# Side-chain swaps in a minibinder against a STAS domain-containing protein

The target was a STAS domain-containing protein from Nitrospiria.

Target sequence: MVVSERSLSEHIIVETFVGRFDQHARQDFKWRIDHAITQGYRFVILNMVAVSFIDSAALGWLVLAQRRFQRIGGRLGIIAPTGFVRDILELTEISEWIPIFTSEDEALKTIESTGEPLSES

Starting minibinder: SMTAEEKAAILEKKFKKSHTGVSRASLLAFHKLLKELKGKSEEELDKMLEDFIEELAKESVKAEAKAKAEMEAEAGN

The two are predicted to dock like this:
Amino acid sequence: MVVSERSLSEHIIVETFVGRFDQHARQDFKWRIDHAITQGYRFVILNMVAVSFIDSAALGWLVLAQRRFQRIGGRLGIIAPTGFVRDILELTEISEWIPIFTSEDEALKTIESTGEPLSES
Amino acid sequence: SMTAEEKAAILEKKFKKSHTGVSRASLLAFHKLLKELKGKSEEELDKMLEDFIEELAKESVKAEAKAKAEMEAEAGN
């Protein structure tokens, strides 16, 4: 369930989720991803600090969303500090597809340092 | 590095179902899917992911229906 979103720039947005990230959150998550793409965001940071439950279908939605952004030159990032959400993302190897951060500041630094190498040519 | 079976065993041992809806079986299926996605075309990847997500959604609906029935049985007294 998405609780809030906050634009950091014209191309970077943070989506904050609270509670259960399961089948009941599917339409809201899909809408937020679609909306971010339509609004011109290329980097979406998913703040999952307050997520209390995640299922396998939700992991699939994360990978699919990452691929949608990669096709338009963007990417997802996930804020999941130490805890079960981070452990799940690592055990399922989602971390090989989507970078996992401990904080919003870390995510921003990574986006600024690695997100644009091809665009400078 | 750890095998998918070792990771699945860690998942099952470390986390109660109340914290996650990721079972040992679904973790193993997801690991297999992710391996197959590597080296595939963009269209193949999207199709495989959508099909896989749809199957997992069916499992979530079944699990929710079962949990609801159990809650109603407990609440009926």

All structures and effects on binding were computed predictions rather than measurements.

## L45K

The swap L45K, in binder helix 3, gave a better predicted binder than the start. Both side chains lay against target R67, and lysine brought a like charge close to it, so this contact did not readily explain the gain. Elsewhere, the backbone of binder G21 gained a hydrogen bond to target S56, while binder F30 left target G60. This design became the template, the running best on which further swaps were made and judged.

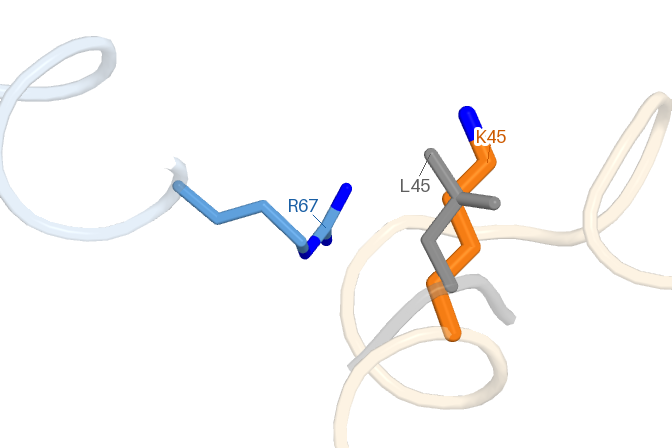
L45K beside target R67, with the old side chain in gray, the new one in orange and the target in blue. Throughout, dashed lines are the polar contacts of just the one model drawn; only those that persist from model to model count as bonds in the text.

## L27K

With L27K in helix 2, predicted affinity was far lower. Leucine had rested against target T92, whereas the lysine design could not be placed reliably on the target. Burying a charge at a largely nonpolar contact was probably too costly.

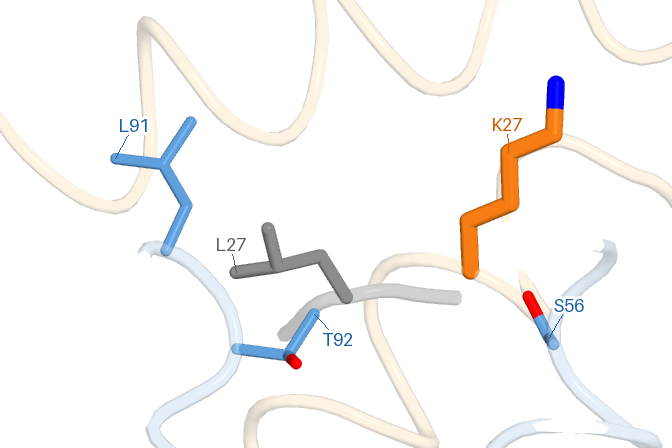
L27K with target S56, L91 and T92.

## L49H

The L49H design was predicted to bind worse than the template. Histidine still met target V63 and L64 from helix 3, but its polar ring probably suited these aliphatic side chains less well than leucine did. Binder G21 also lost its hydrogen bond to target S56, and binder D46 its contact with target L64.

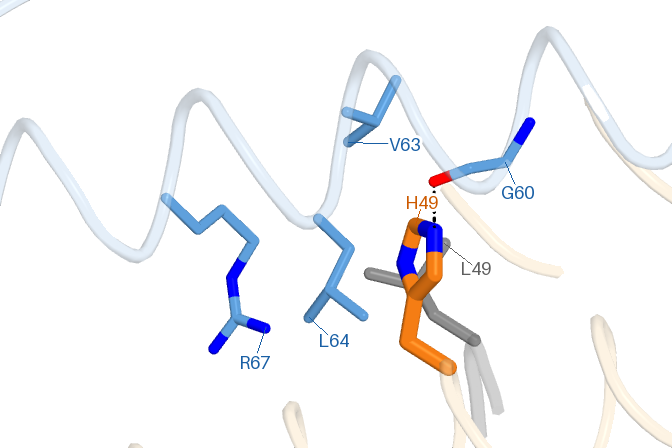
L49H among target G60, V63, L64 and R67.

## F52N/S60Q

Together, the helix 3 swaps F52N/S60Q raised predicted affinity. Binder F52 had only grazed target S56, and asparagine made no lasting contact. Binder S60 had scarcely reached target Q23, while the longer glutamine lay against target D55.

The binder also shifted, so that its S26, L27 and F30 gained contacts with target S56, I88 and G60, respectively. Losses included the salt bridge from binder K7 to target E93. Neither swap could be credited alone, and both entered the template.

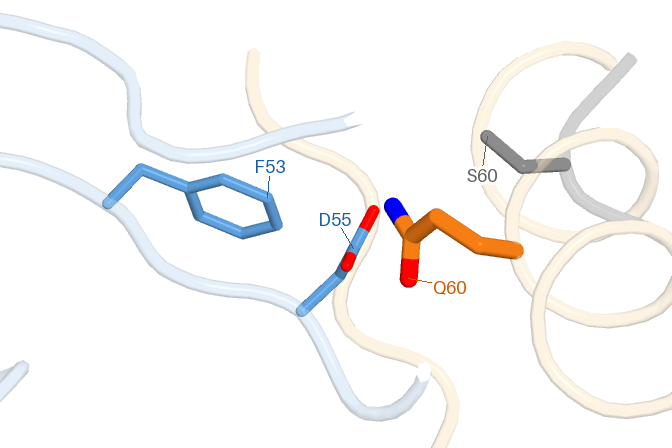
S60Q with target F53 and D55, the old binder superimposed on the new pose.

## E50D

Predicted affinity was essentially unchanged by E50D in helix 3. Glutamate had leaned on target L64, which the shorter aspartate hardly reached, suggesting that this contact contributed little. The template kept E50.

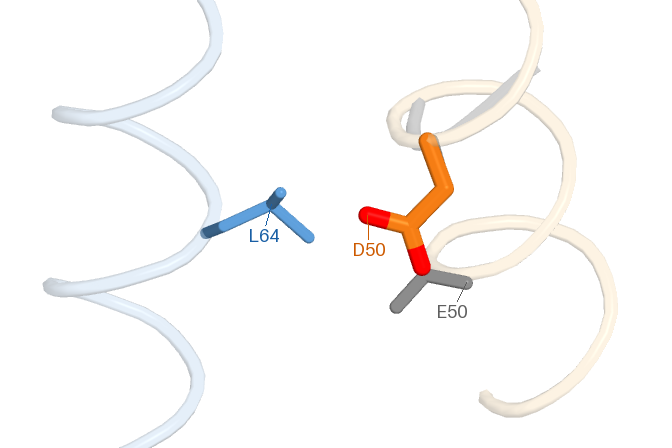
E50D beside target L64.

## F30L

The F30L design was predicted to bind about as well as the template and was not carried forward. From helix 2, phenylalanine had touched target L59, G60 and T92. Leucine kept L59 and T92 and exchanged G60 for S56, while binder L34 lost target I94. A smaller hydrophobic side chain apparently sufficed here.

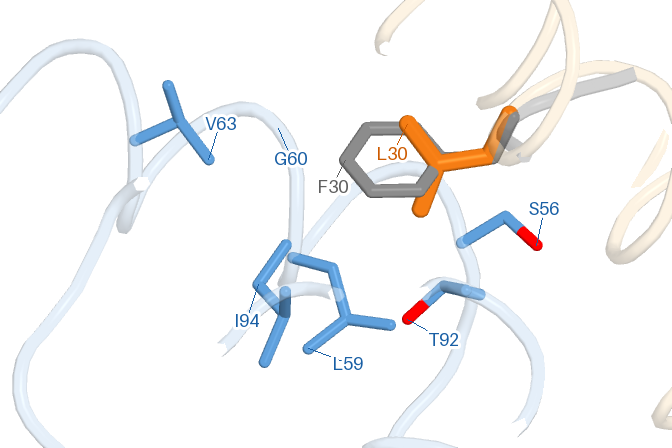
F30L among target S56, L59, G60, V63, T92 and I94.

## H31T

H31T, also in helix 2, made no appreciable difference to predicted binding. Histidine had hydrogen-bonded to the backbone of target L91 and touched target T92 and E93; threonine retained only T92. A new contact between binder F30 and target I94 may have compensated, or the lost interactions may have mattered little. H31 stayed in the template.

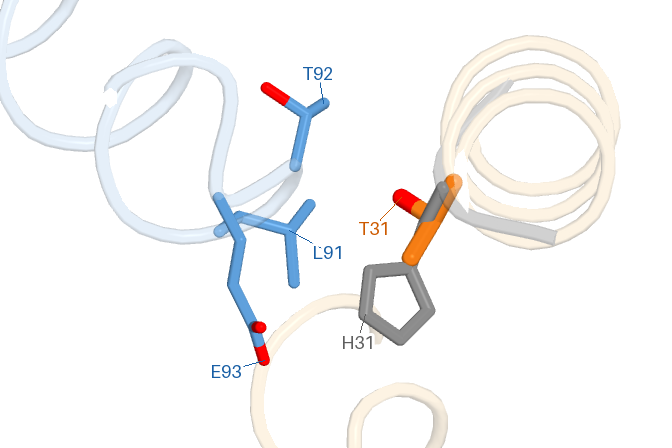
H31T with target L91, T92 and E93.

## E50R

Reversing a charge with E50R left predicted affinity about where it was. Like aspartate, arginine only brushed target L64, against which glutamate had rested. The sign of the charge seemed unimportant here, and the template was retained.

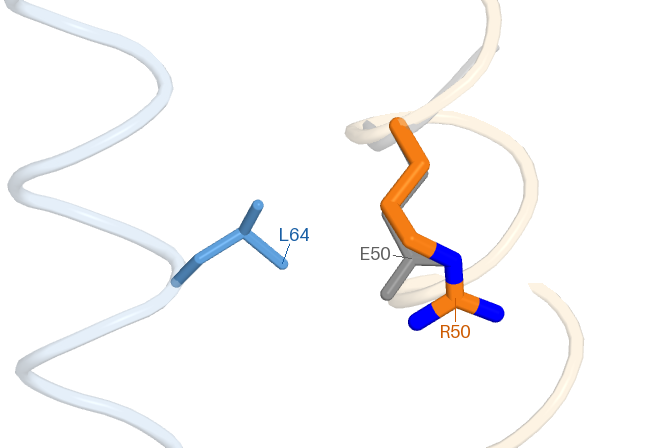
E50R beside target L64.

## F15L/L49P

The double swap F15L/L49P produced a far poorer predicted binder. In the template, F15 in helix 1 had met target F84, and L49 had met target V63 and L64; the new design had no dependable placement. Proline lacks a backbone amide hydrogen and may have disrupted helix 3, although its effect could not be separated from the loss of the ring at position 15.

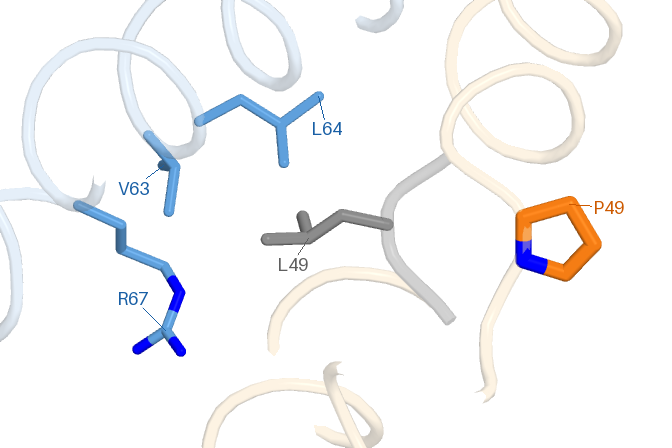
L49P with target V63, L64 and R67, the variant superimposed on the earlier design's pose.

## F15Y

The F15Y design was predicted to bind far better and became the template. Tyrosine preserved the contact with target F84, added one with target D87, and formed hydrogen bonds to both D87 and the F84 backbone. Since tyrosine differs from phenylalanine only by a hydroxyl, these bonds were the likely source of the gain. Elsewhere, binder T20 came against target F84, and binder E64 approached the like charge of target D55.

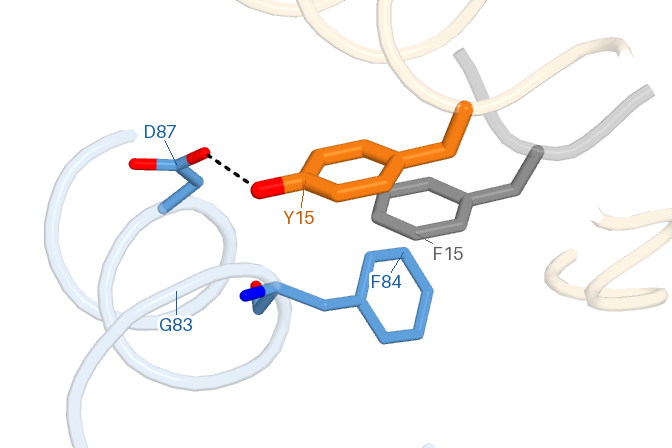
F15Y with target G83, F84 and D87.

## K16G/L56A

Predicted affinity fell sharply with K16G/L56A. Position 16 in helix 1 had no persistent target contact before or after. In helix 3, alanine kept leucine's contact with target S56 and added A57, but binder F30 and I53 lost their respective contacts with those residues. Glycine may have destabilized its helix, or alanine may have filled the interface less well; the design did not distinguish these explanations.

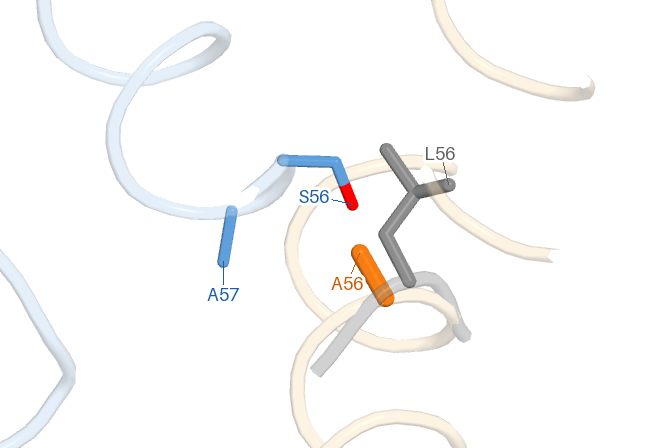
L56A with target S56 and A57.

## K45M

K45M yielded a predicted binder comparable to the template and was not adopted. Methionine lay against target R67 and W97, as lysine did in the template, but without the positive charge. The repulsion between lysine and R67 therefore appeared to cost little.

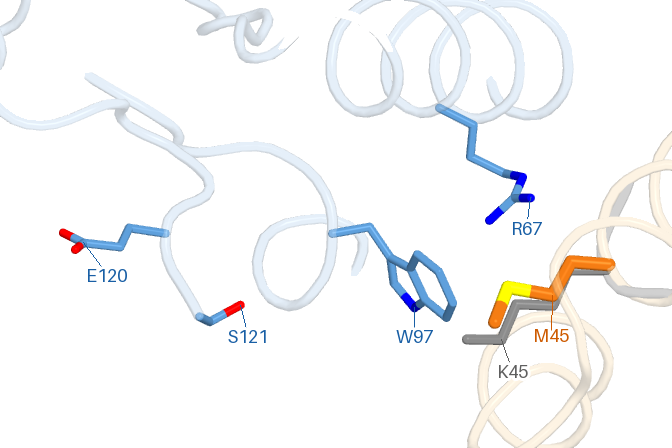
K45M with target R67, W97, E120 and S121.

## S26E

The helix 2 swap S26E made a much poorer predicted binder. Serine had hydrogen-bonded to target S56. Glutamate did so too and also bonded to its backbone, but placed a negative charge near target D55. Binder I53 and Q60 lost their contacts with target A57 and D55, and binder E64 its salt bridge to target R20. Repulsion and added bulk probably outweighed the extra hydrogen bond.

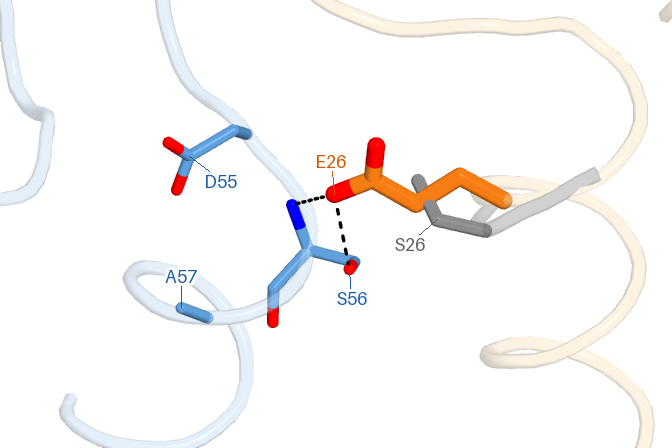
S26E with target D55, S56 and A57.

## K7I

With K7I in helix 1, the design was predicted to bind far worse. Lysine had hydrogen-bonded to the backbone of target E90 and lain along target L91, whereas isoleucine held no stable contact. Binder L11 also lost target D87, and binder F30 lost target S56. The position seemed to need lysine's reach and polar tip, both of which isoleucine lacks.

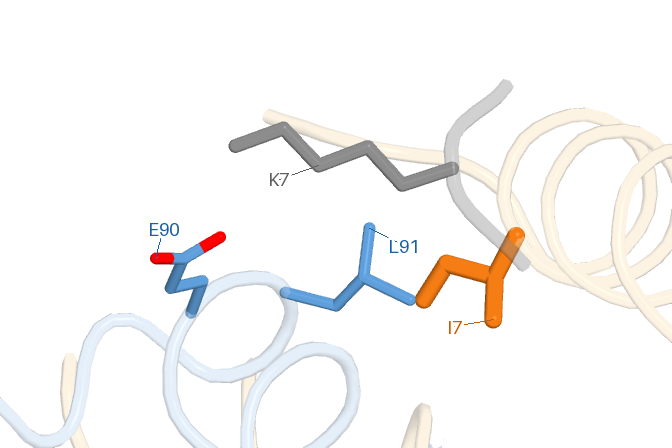
K7I with target E90 and L91.

## E50F

E50F lowered predicted affinity. Phenylalanine did not maintain glutamate's contact with target L64, but aspartate and arginine had nearly lost it without penalty, so the contacts explained little. This peripheral position may simply have preferred a charged, well-solvated side chain to a hydrophobic ring.

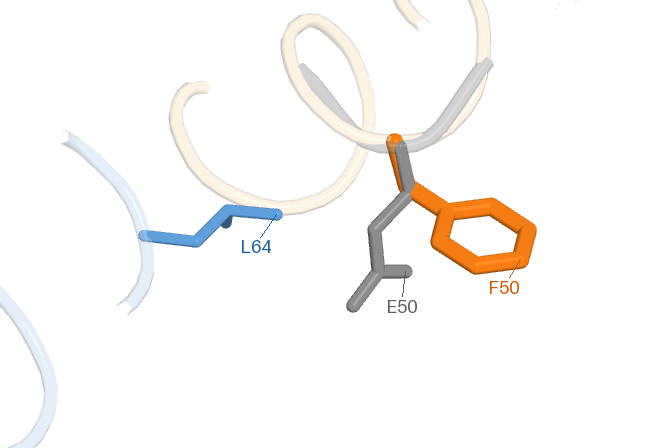
E50F beside target L64.

## K45Q

Predicted binding held level with K45Q, and the template kept lysine. Glutamine retained the contacts with target R67 and W97 and replaced the charge repulsion with a hydrogen bond to R67. Since lysine, methionine and glutamine fared alike, the earlier advantage over leucine may have come from a longer, more flexible side chain rather than from charge.

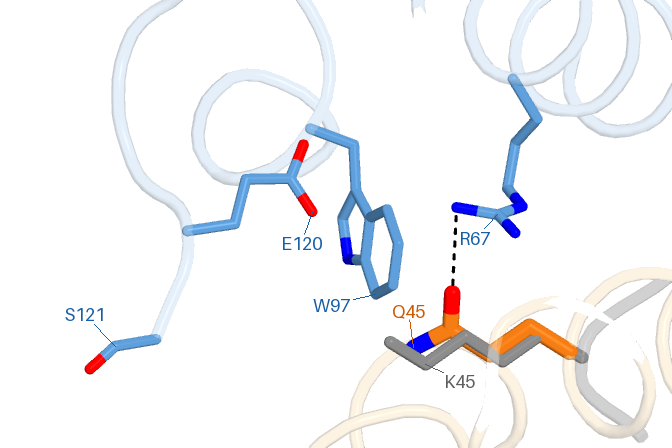
K45Q with target R67, W97, E120 and S121.

## F15Y/L45K/F52N/S60Q

The best design overall carried F15Y/L45K/F52N/S60Q. It was a far better predicted binder than the start, and its interface was modelled with confidence.

Its sequence: SMTAEEKAAILEKKYKKSHTGVSRASLLAFHKLLKELKGKSEEEKDKMLEDNIEELAKEQVKAEAKAKAEMEAEAGN

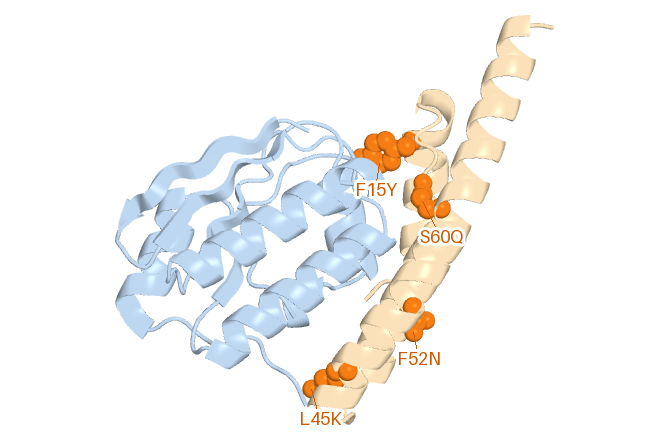
The whole final complex, with the target in pale blue, the binder in pale orange and the side chains of F15Y/L45K/F52N/S60Q as orange spheres.

## What the predictions favored

The predictions favored a hydrophobic center on binder helices 2 and 3. Binder L27 met target I88 and L91, while binder L49 met target V63 and L64, with binder I53 alongside. Position 30 accepted phenylalanine or leucine against target L59 and T92.

Around this center, they favored specific polar groups on the binder: tyrosine at 15 for target F84 and D87, lysine at 7 for the backbone of target E90, and a small, neutral serine at 26 for target S56. Long, flexible side chains suited binder position 45, and N52 and Q60 were favored as a pair. Position 31 tolerated threonine, and position 50 either charge.

The swaps to avoid, on these predictions, were those that put lysine at 27 or histidine at 49 into the hydrophobic center, an acid at 26 beside target D55, or a hydrophobic residue at 7 or 50. Helical proline or glycine and smaller side chains at 15 or 56 also warranted caution, although each was tested only as part of a pair.